The target is a bacterial 2Fe-2S ferredoxin-type domain-containing protein.

Target sequence: MGGTNPYIQKAEVELPTKAYRVTFIFPDKSEREVIVQPDRIPYGHTGLPGSILDIAMGNGVELEHVCGGVCACSTCHVMVKKGLETCNEGTDDEFDQLDEAPVTTLQSRLGCQCVPNGSADVVVEIPAVNKNLVKEGH

Starting minibinder sequence: NRAEREALEEIYERSERMEAHLSRRLMKARARGNEAKMRNFIEMLMELYEQMRAVEEAIRRVQ

Predicted structure:
């Protein structure tokens, strides 16, 4: 049944109060910088307000989200290379989906659930393989 | 000082919660016989313990 970890604090998200930068690093090593404006959050309707996915979709950055940003797949998996400490903590529900990704690290988050609070700039790497199932279709 | 110490203690507490998450995820991988995931989580736990030791040292230096 749905047990919750008794040590998980409320899934409260601290939203930014000042502008901050998110740098996206893509698999080909290219980068895209976005300045996140607090009064523009949420940018859209995909992922938690102010999440990496919300920011990406609102600023023309491609990030897969097969489930539509509702914590039901691992395709929005990202690695927060800098600024992870400014982000909300992951939950058991997030980790259950995240672990469907082939490789995870201590910096791994689902972009739809990961919300930076804006107290520092953030660097996010998009891994080359974000599908729940790796297929050789070529 | 006290504010610096409290910030470090909060970091340590957050790390303890992550340890609990990783332990659960490791046990799940073990139950499924997924050796690659088991190695992945063990490496993450080892890295986390190194980070926790560094935070403990920082707390001791803040007098």
């Amino acid at each position: 049944m749905g047990g919750t970890n008794p040590y998980i604090q409320k899934a409260e998200v601290e939203l930014p109060t000042k502008a901050y930068r998110v740098t996206f690093i893509f698999p080909d090593k290219s980068e895209r910088e976005v300045i996140v404006q607090p009064d523009r959050i949420p940018y859209g309707h995909t992922g938690l307000p102010g999440s990496i996915l919300d920011i990406a979709m609102g600023n023309g950055v491609e990030l897969e989200h097969v489930c539509g940003g509702v914590c039901a797949c691992s395709t929005c998996h990202v690695m927060v290379k800098k600024g992870l400490e400014t982000c909300n903590e992951g939950t058991d529900d997030e980790f259950d989906q995240l672990d469907e990704a082939p490789v995870t690290t201590l910096q791994s988050r689902l972009g739809c659930q990961c919300v930076p609070n804006g107290s520092a700039d953030v660097v996010v790497e998009i891994p080359a393989v974000n599908k729940n199932l790796v297929k050789e279709g070529h | 000082n006290r504010a610096e110490r409290e910030a470090l203690e909060e970091i340590y507490e957050r790390s303890e919660r992550m340890e609990a998450h990783l332990s659960r995820r490791l046990m799940k991988a073990r139950a499924r016989g997924n050796e690659a995931k088991m190695r992945n989580f063990i490496e993450m736990l080892m890295e986390l313990y190194e980070q926790m030791r560094a935070v403990e040292e920082a707390i001791r230096r803040v007098q």

All structures and changes in binding described here are computed, not measured.

## Design 1

With Lys28→His in its first helix, the binder likely ranks below the starting design, which remains the reference, meaning the best design so far and the basis for the next. Lys28 forms a salt bridge with target Asp96, whereas histidine finds no lasting partner. Shorter and mostly neutral, it probably suits this carboxylate poorly, although binder Arg25 now pairs with Asp96 instead.

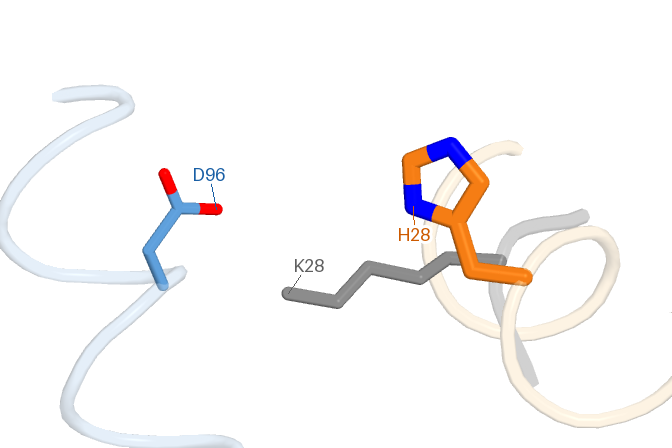
Lys28→His near target Asp96, with the old side chain in gray, the new one in orange and the target in blue. Only one of the repeated predictions is pictured each time, with dashes for its possible hydrogen bonds; the text follows the consensus of the predictions, so the two can differ.

## Design 2

In the His21→Arg, Arg24→Phe and Arg32→Lys variant, predicted recognition of the target is poorer than in the reference. Arg21 gains salt bridges to target Glu89 and Asp92, but Phe24 loses those to Asp92 and Asp96, and Lys32 gives up a marginal contact with Glu100. The charge lost at position 24 may outweigh the gain, though no substitution is isolated.

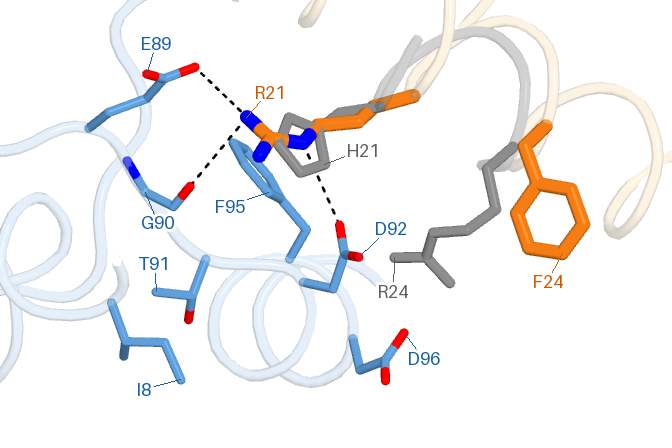
His21→Arg and Arg24→Phe near target Glu89, Asp92, Phe95 and Asp96.

## Design 3

Introducing Arg17→Phe, Arg24→His and Phe41→Leu gives a predicted decline in binding. The first helix loses salt bridges from position 17 to target Glu89 and from position 24 to Asp92 and Asp96. On the second helix, Leu41 only grazes target Asp99, where phenylalanine lies against it. Removing positive charge opposite an acidic surface is a plausible cause.

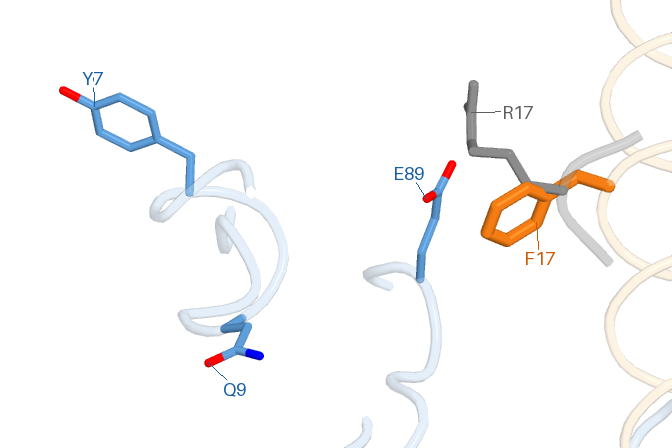
Arg17→Phe near target Tyr7, Gln9 and Glu89.

## Design 4

With His21→Ser, the binder likely ranks above the reference and replaces it. Histidine hydrogen-bonds to target Asp92 and rests against Phe95, while serine scarcely reaches either. Binder Lys37 also trades a hydrogen bond to the target's Asp99 backbone for one to Thr104. These contacts do not explain the gain; perhaps a small residue lets the first helix sit more comfortably.

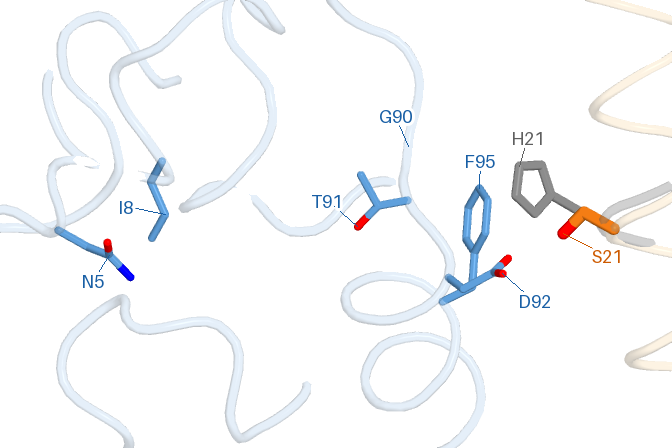
His21→Ser near target Gly90, Thr91, Asp92 and Phe95.

## Design 5

In the Asn1→Ser, Met18→Tyr and Phe41→Leu variant, modelled recognition improves, and all three substitutions enter the reference. Met18 lies against target Phe95, whereas Tyr18 meets Leu106 and hydrogen-bonds to its backbone. Binder Lys37 gains a salt bridge to target Asp99, Leu41 largely withdraws from that residue, and position 1 stays out of contact. Tyrosine's combination of a ring and a hydroxyl may help, but its contribution cannot be separated.

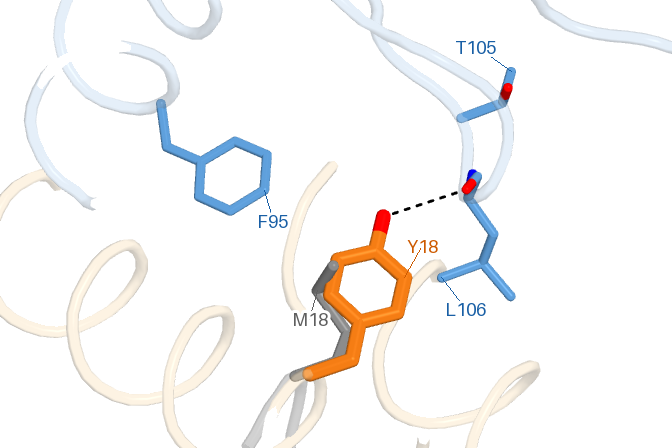
Met18→Tyr near target Phe95, Thr105 and Leu106.

## Design 6

Introducing Arg24→Asp, Arg25→Trp and Lys37→Glu produces a large predicted decline in binding. In the reference, Arg24 pairs with target Asp92, and Arg25 and Lys37 with Asp99. The variant cannot be placed reliably on the target, so its contacts are unknown. The new carboxylates probably turn attraction into repulsion.

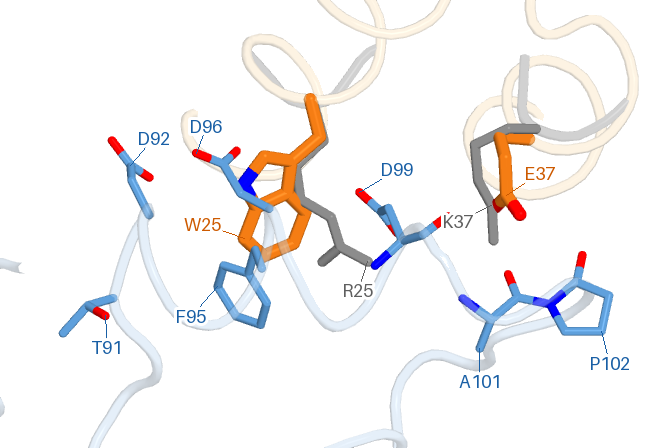
Arg25→Trp and Lys37→Glu, overlaid on the reference pose, near target Phe95, Asp96, Asp99 and Ala101.

## Design 7

With Leu22→Trp in the first helix, the binder likely ranks below the reference. Leucine only brushes target Leu106, while tryptophan spreads across Phe95, Leu98, Asp99 and Thr104. Although new polar contacts appear elsewhere, binder Tyr18 loses its hydrogen bond, and Arg25 and Lys28 lose their salt bridges. The bulky ring seems to disturb its neighbours more than its added packing repays.

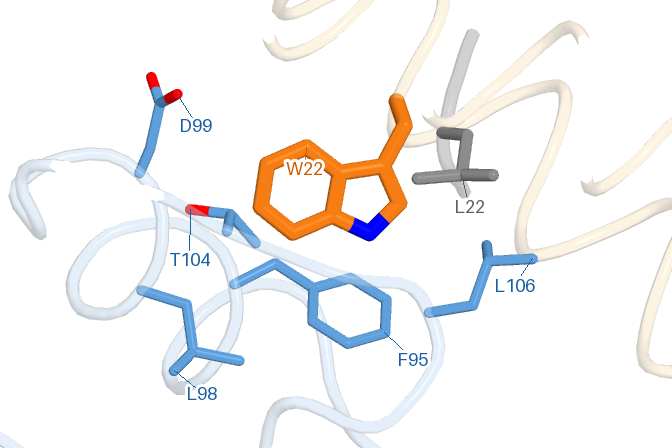
Leu22→Trp near target Phe95, Leu98, Asp99, Thr104 and Leu106.

## Design 8

In the Tyr18→Trp, Arg25→Phe and Gln51→Arg variant, predicted recognition is far poorer than in the reference. Trp18 lies against target Phe95 and Leu106, Phe25 against Phe95, Asp96 and Asp99, and Arg51 against Leu106. However, position 18 loses its hydrogen bond to the Leu106 backbone and position 25 its salt bridge to Asp99, while binder Arg24 and Lys28 switch partners. Covering carboxylates with an uncharged ring is probably costly.

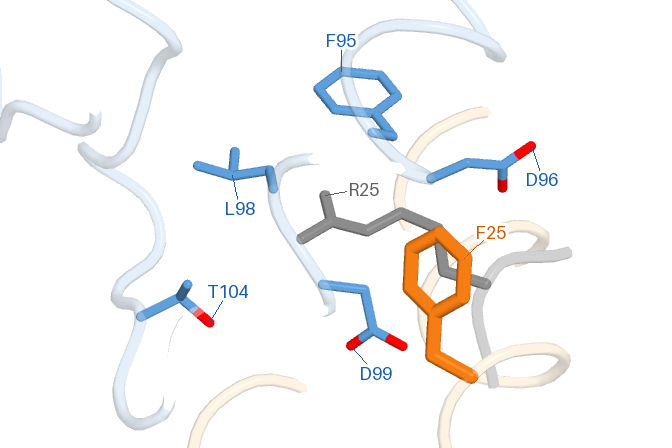
Arg25→Phe near target Phe95, Asp96 and Asp99.

## Design 9

Introducing Lys28→Tyr lowers predicted binding. Tyrosine makes no persistent contact, so the salt bridge from this position to target Asp96 disappears, as does that from binder Arg32 to target Glu100. Binder Arg24 picks up Asp96, apparently without compensating. Together with the histidine result, this suggests that position 28 needs a long, positively charged side chain.

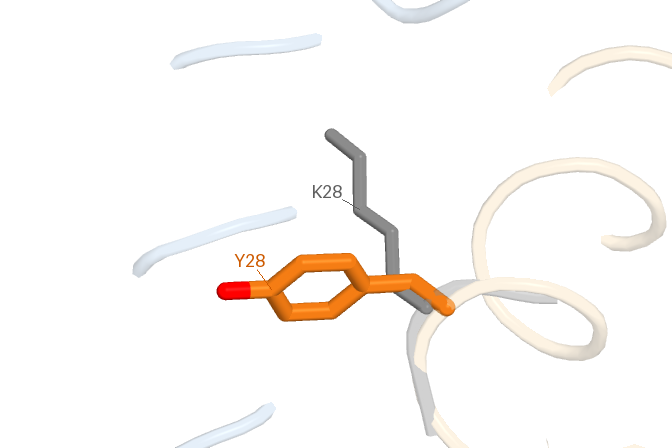
Lys28→Tyr, with the reference binder overlaid on the new pose and no target residue near enough to show.

## Design 10

With Lys37→Arg, Leu48→Ile and Gln51→Tyr in the second helix, the binder likely ranks below the reference. Arg37 keeps the salt bridge to target Asp99 and adds hydrogen bonds to Thr104 and the backbones of Asp99 and Pro102. Ile48 still meets target Leu106, while Tyr51 loses a faint contact with it. The contacts offer no clear explanation, although binder Arg14 now approaches the like-charged target Arg109.

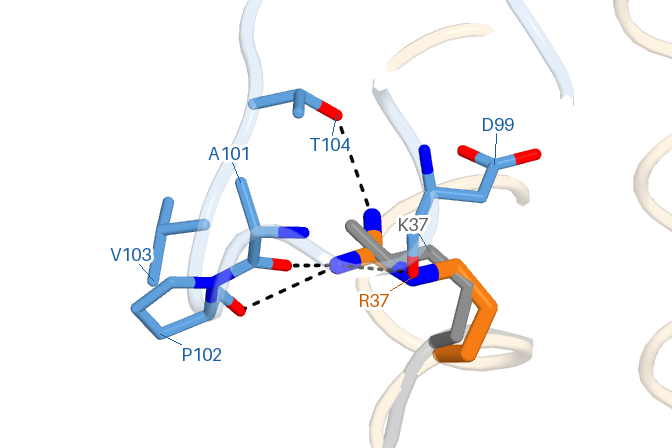
Lys37→Arg near target Asp99, Ala101, Pro102 and Thr104.

## Design 11

In the Arg17→Lys, Tyr18→Arg and Arg24→Phe variant, computed recognition is poorer than in the reference. Arg18 preserves tyrosine's packing and backbone hydrogen bond at target Leu106. Lys17, despite its charge, no longer bridges to target Glu89, and Phe24 loses the bridge to Asp92. These missing ion pairs may account for the decline, and arginine's reach may matter at position 17.

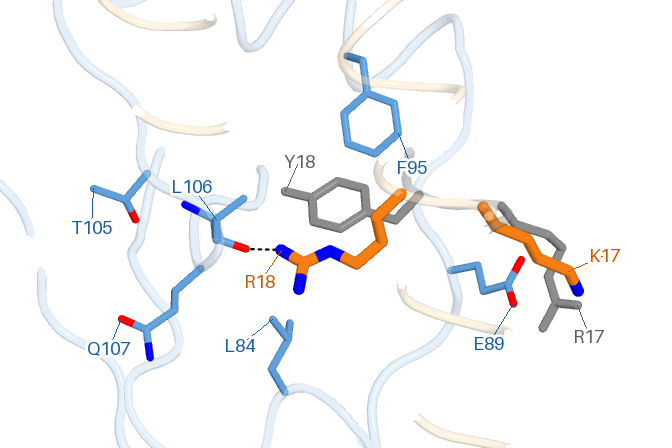
Tyr18→Arg and Arg17→Lys near target Glu89, Phe95 and Leu106.

## Design 12

Introducing Arg14→Leu, Arg25→Thr and Met44→Glu brings a steep fall in predicted binding. In the reference, Arg14 hydrogen-bonds to the target's Cys87 backbone, Arg25 engages Phe95 and Asp99, and Met44 covers the target loop from Thr104 to Leu106. No dependable complex emerges for the variant. Leucine and threonine probably cannot replace the arginines' polar contacts, and glutamate would put a charge beside nonpolar Leu106.

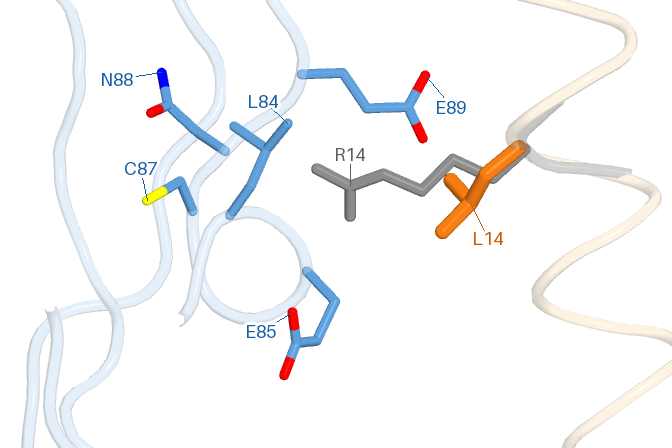
Arg14→Leu, overlaid on the reference pose, near target Glu85, Cys87 and Glu89.

## Design 13

With Arg14→Glu, Arg17→Glu and Asn40→Asp, the binder likely ranks far below the reference. The glutamates lose the arginines' hold on target Cys87 and Glu89. Asp40 keeps a hydrogen bond to the backbone of target Thr104 but loses the one to its side chain. The binder also shifts, parting its Leu48 from target Leu106. Repulsion from the acidic surface is a reasonable explanation.

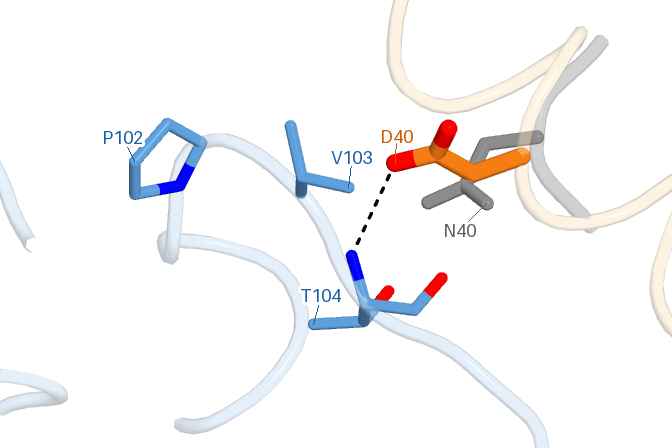
Asn40→Asp near target Pro102, Val103 and Thr104.

## Design 14

In the Leu22→Ile, Met46→Ile and Tyr49→Arg variant, predicted recognition improves, making this design the reference. Ile22, like leucine, only skims target Leu106, and positions 46 and 49 have no stable target contact before or after. The contacts therefore leave the gain unexplained. Altered packing within the binder or the extra positive charge could contribute.

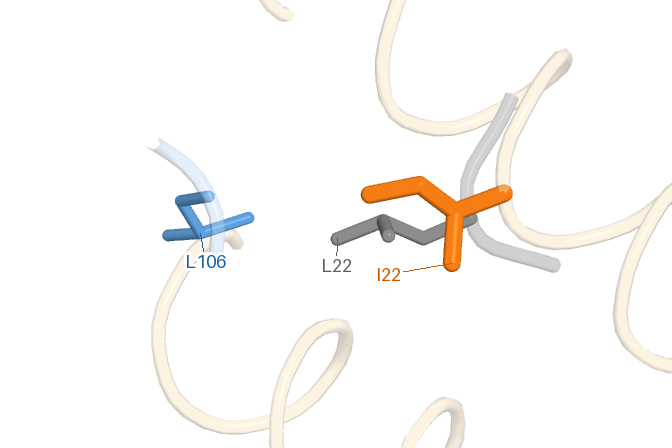
Leu22→Ile near target Leu106.

## Design 15

Introducing Lys37→Phe, Leu41→Phe and Met44→Ile gives a large decline in expected binding. Both phenylalanines rest against target Asp99, but Phe37 cannot reproduce lysine's salt bridge to it or the hydrogen bond to the Ala101 backbone. The shorter Ile44 retains target Thr105 and Leu106 but loses Thr104. As in design 8, a ring seems a poor replacement for a cation beside Asp99, though the substitutions are not separated.

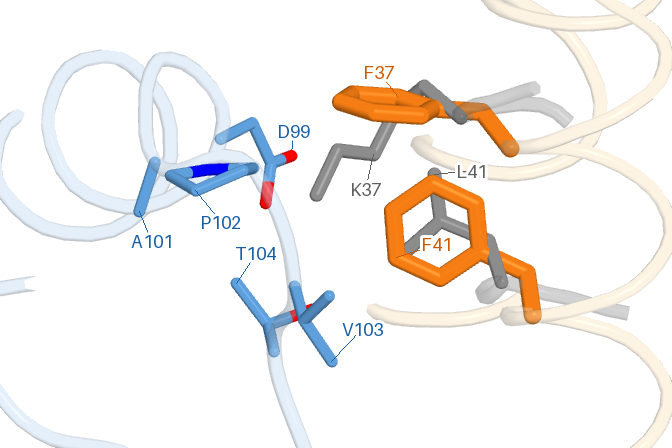
Lys37→Phe and Leu41→Phe near target Asp99, Ala101 and Thr104.

## Design 16

With Arg25→Ser, the binder likely ranks below the reference. Serine hydrogen-bonds to target Asp99 but lacks arginine's salt bridge there and its packing against Phe95. Binder Tyr18 also loses its hydrogen bond, and Lys28 takes over from Lys37 in pairing with Asp99. Arginine probably suits this site because it supplies both a long nonpolar stem and a charged tip.

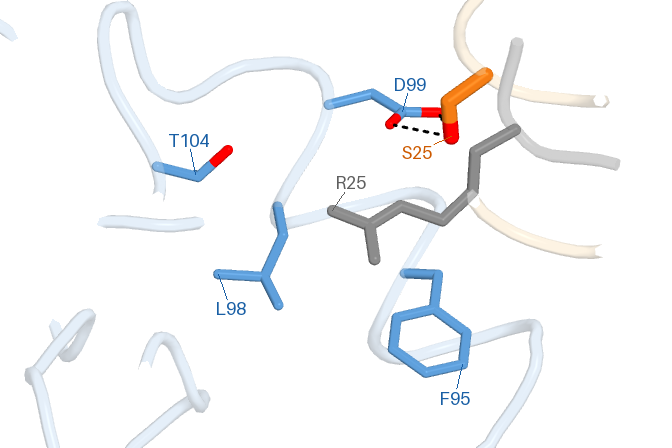
Arg25→Ser near target Phe95, Leu98, Asp99 and Thr104.

## Overall best design

Design 14 is the best overall and is predicted to bind far better than the start, with a confidently modelled interface. It carries Asn1→Ser, Met18→Tyr, His21→Ser, Leu22→Ile, Phe41→Leu, Met46→Ile and Tyr49→Arg.

Final sequence: SRAEREALEEIYERSERYEASISRRLMKARARGNEAKMRNLIEMLIELREQMRAVEEAIRRVQ

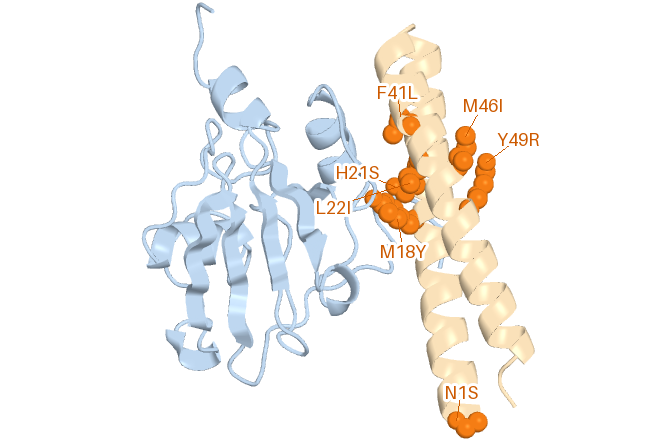
The final complex, with the target in pale blue, the binder in pale orange and side chains that differ from the start as orange spheres.

## What the target wants from a binder

The predictions favor long, positively charged side chains along the target's acidic face. Binder Arg17 pairs with target Glu89, Arg24 with Asp92, Lys28 with Asp96, and Arg25 and Lys37 with Asp99, while Arg14 hydrogen-bonds to the Cys87 backbone. Single substitutions support this at positions 25 and 28; elsewhere the evidence comes from combinations.

At target Phe95 and the Thr104–Leu106 loop, the favored arrangement mixes packing with hydrogen bonds. Binder Tyr18 offers a ring and a donor for the Leu106 backbone, Asn40 bonds to Thr104, and Met44, Leu48 and Glu47 lie against Leu106. A small residue is preferred at binder position 21, and a medium aliphatic one at 22.

The predictions disfavor acidic residues in place of the interface cations, aromatic rings in place of salt bridges, and tryptophan's bulk at position 22. Additional contacts alone do not ensure better predicted binding, particularly when they displace existing ion pairs.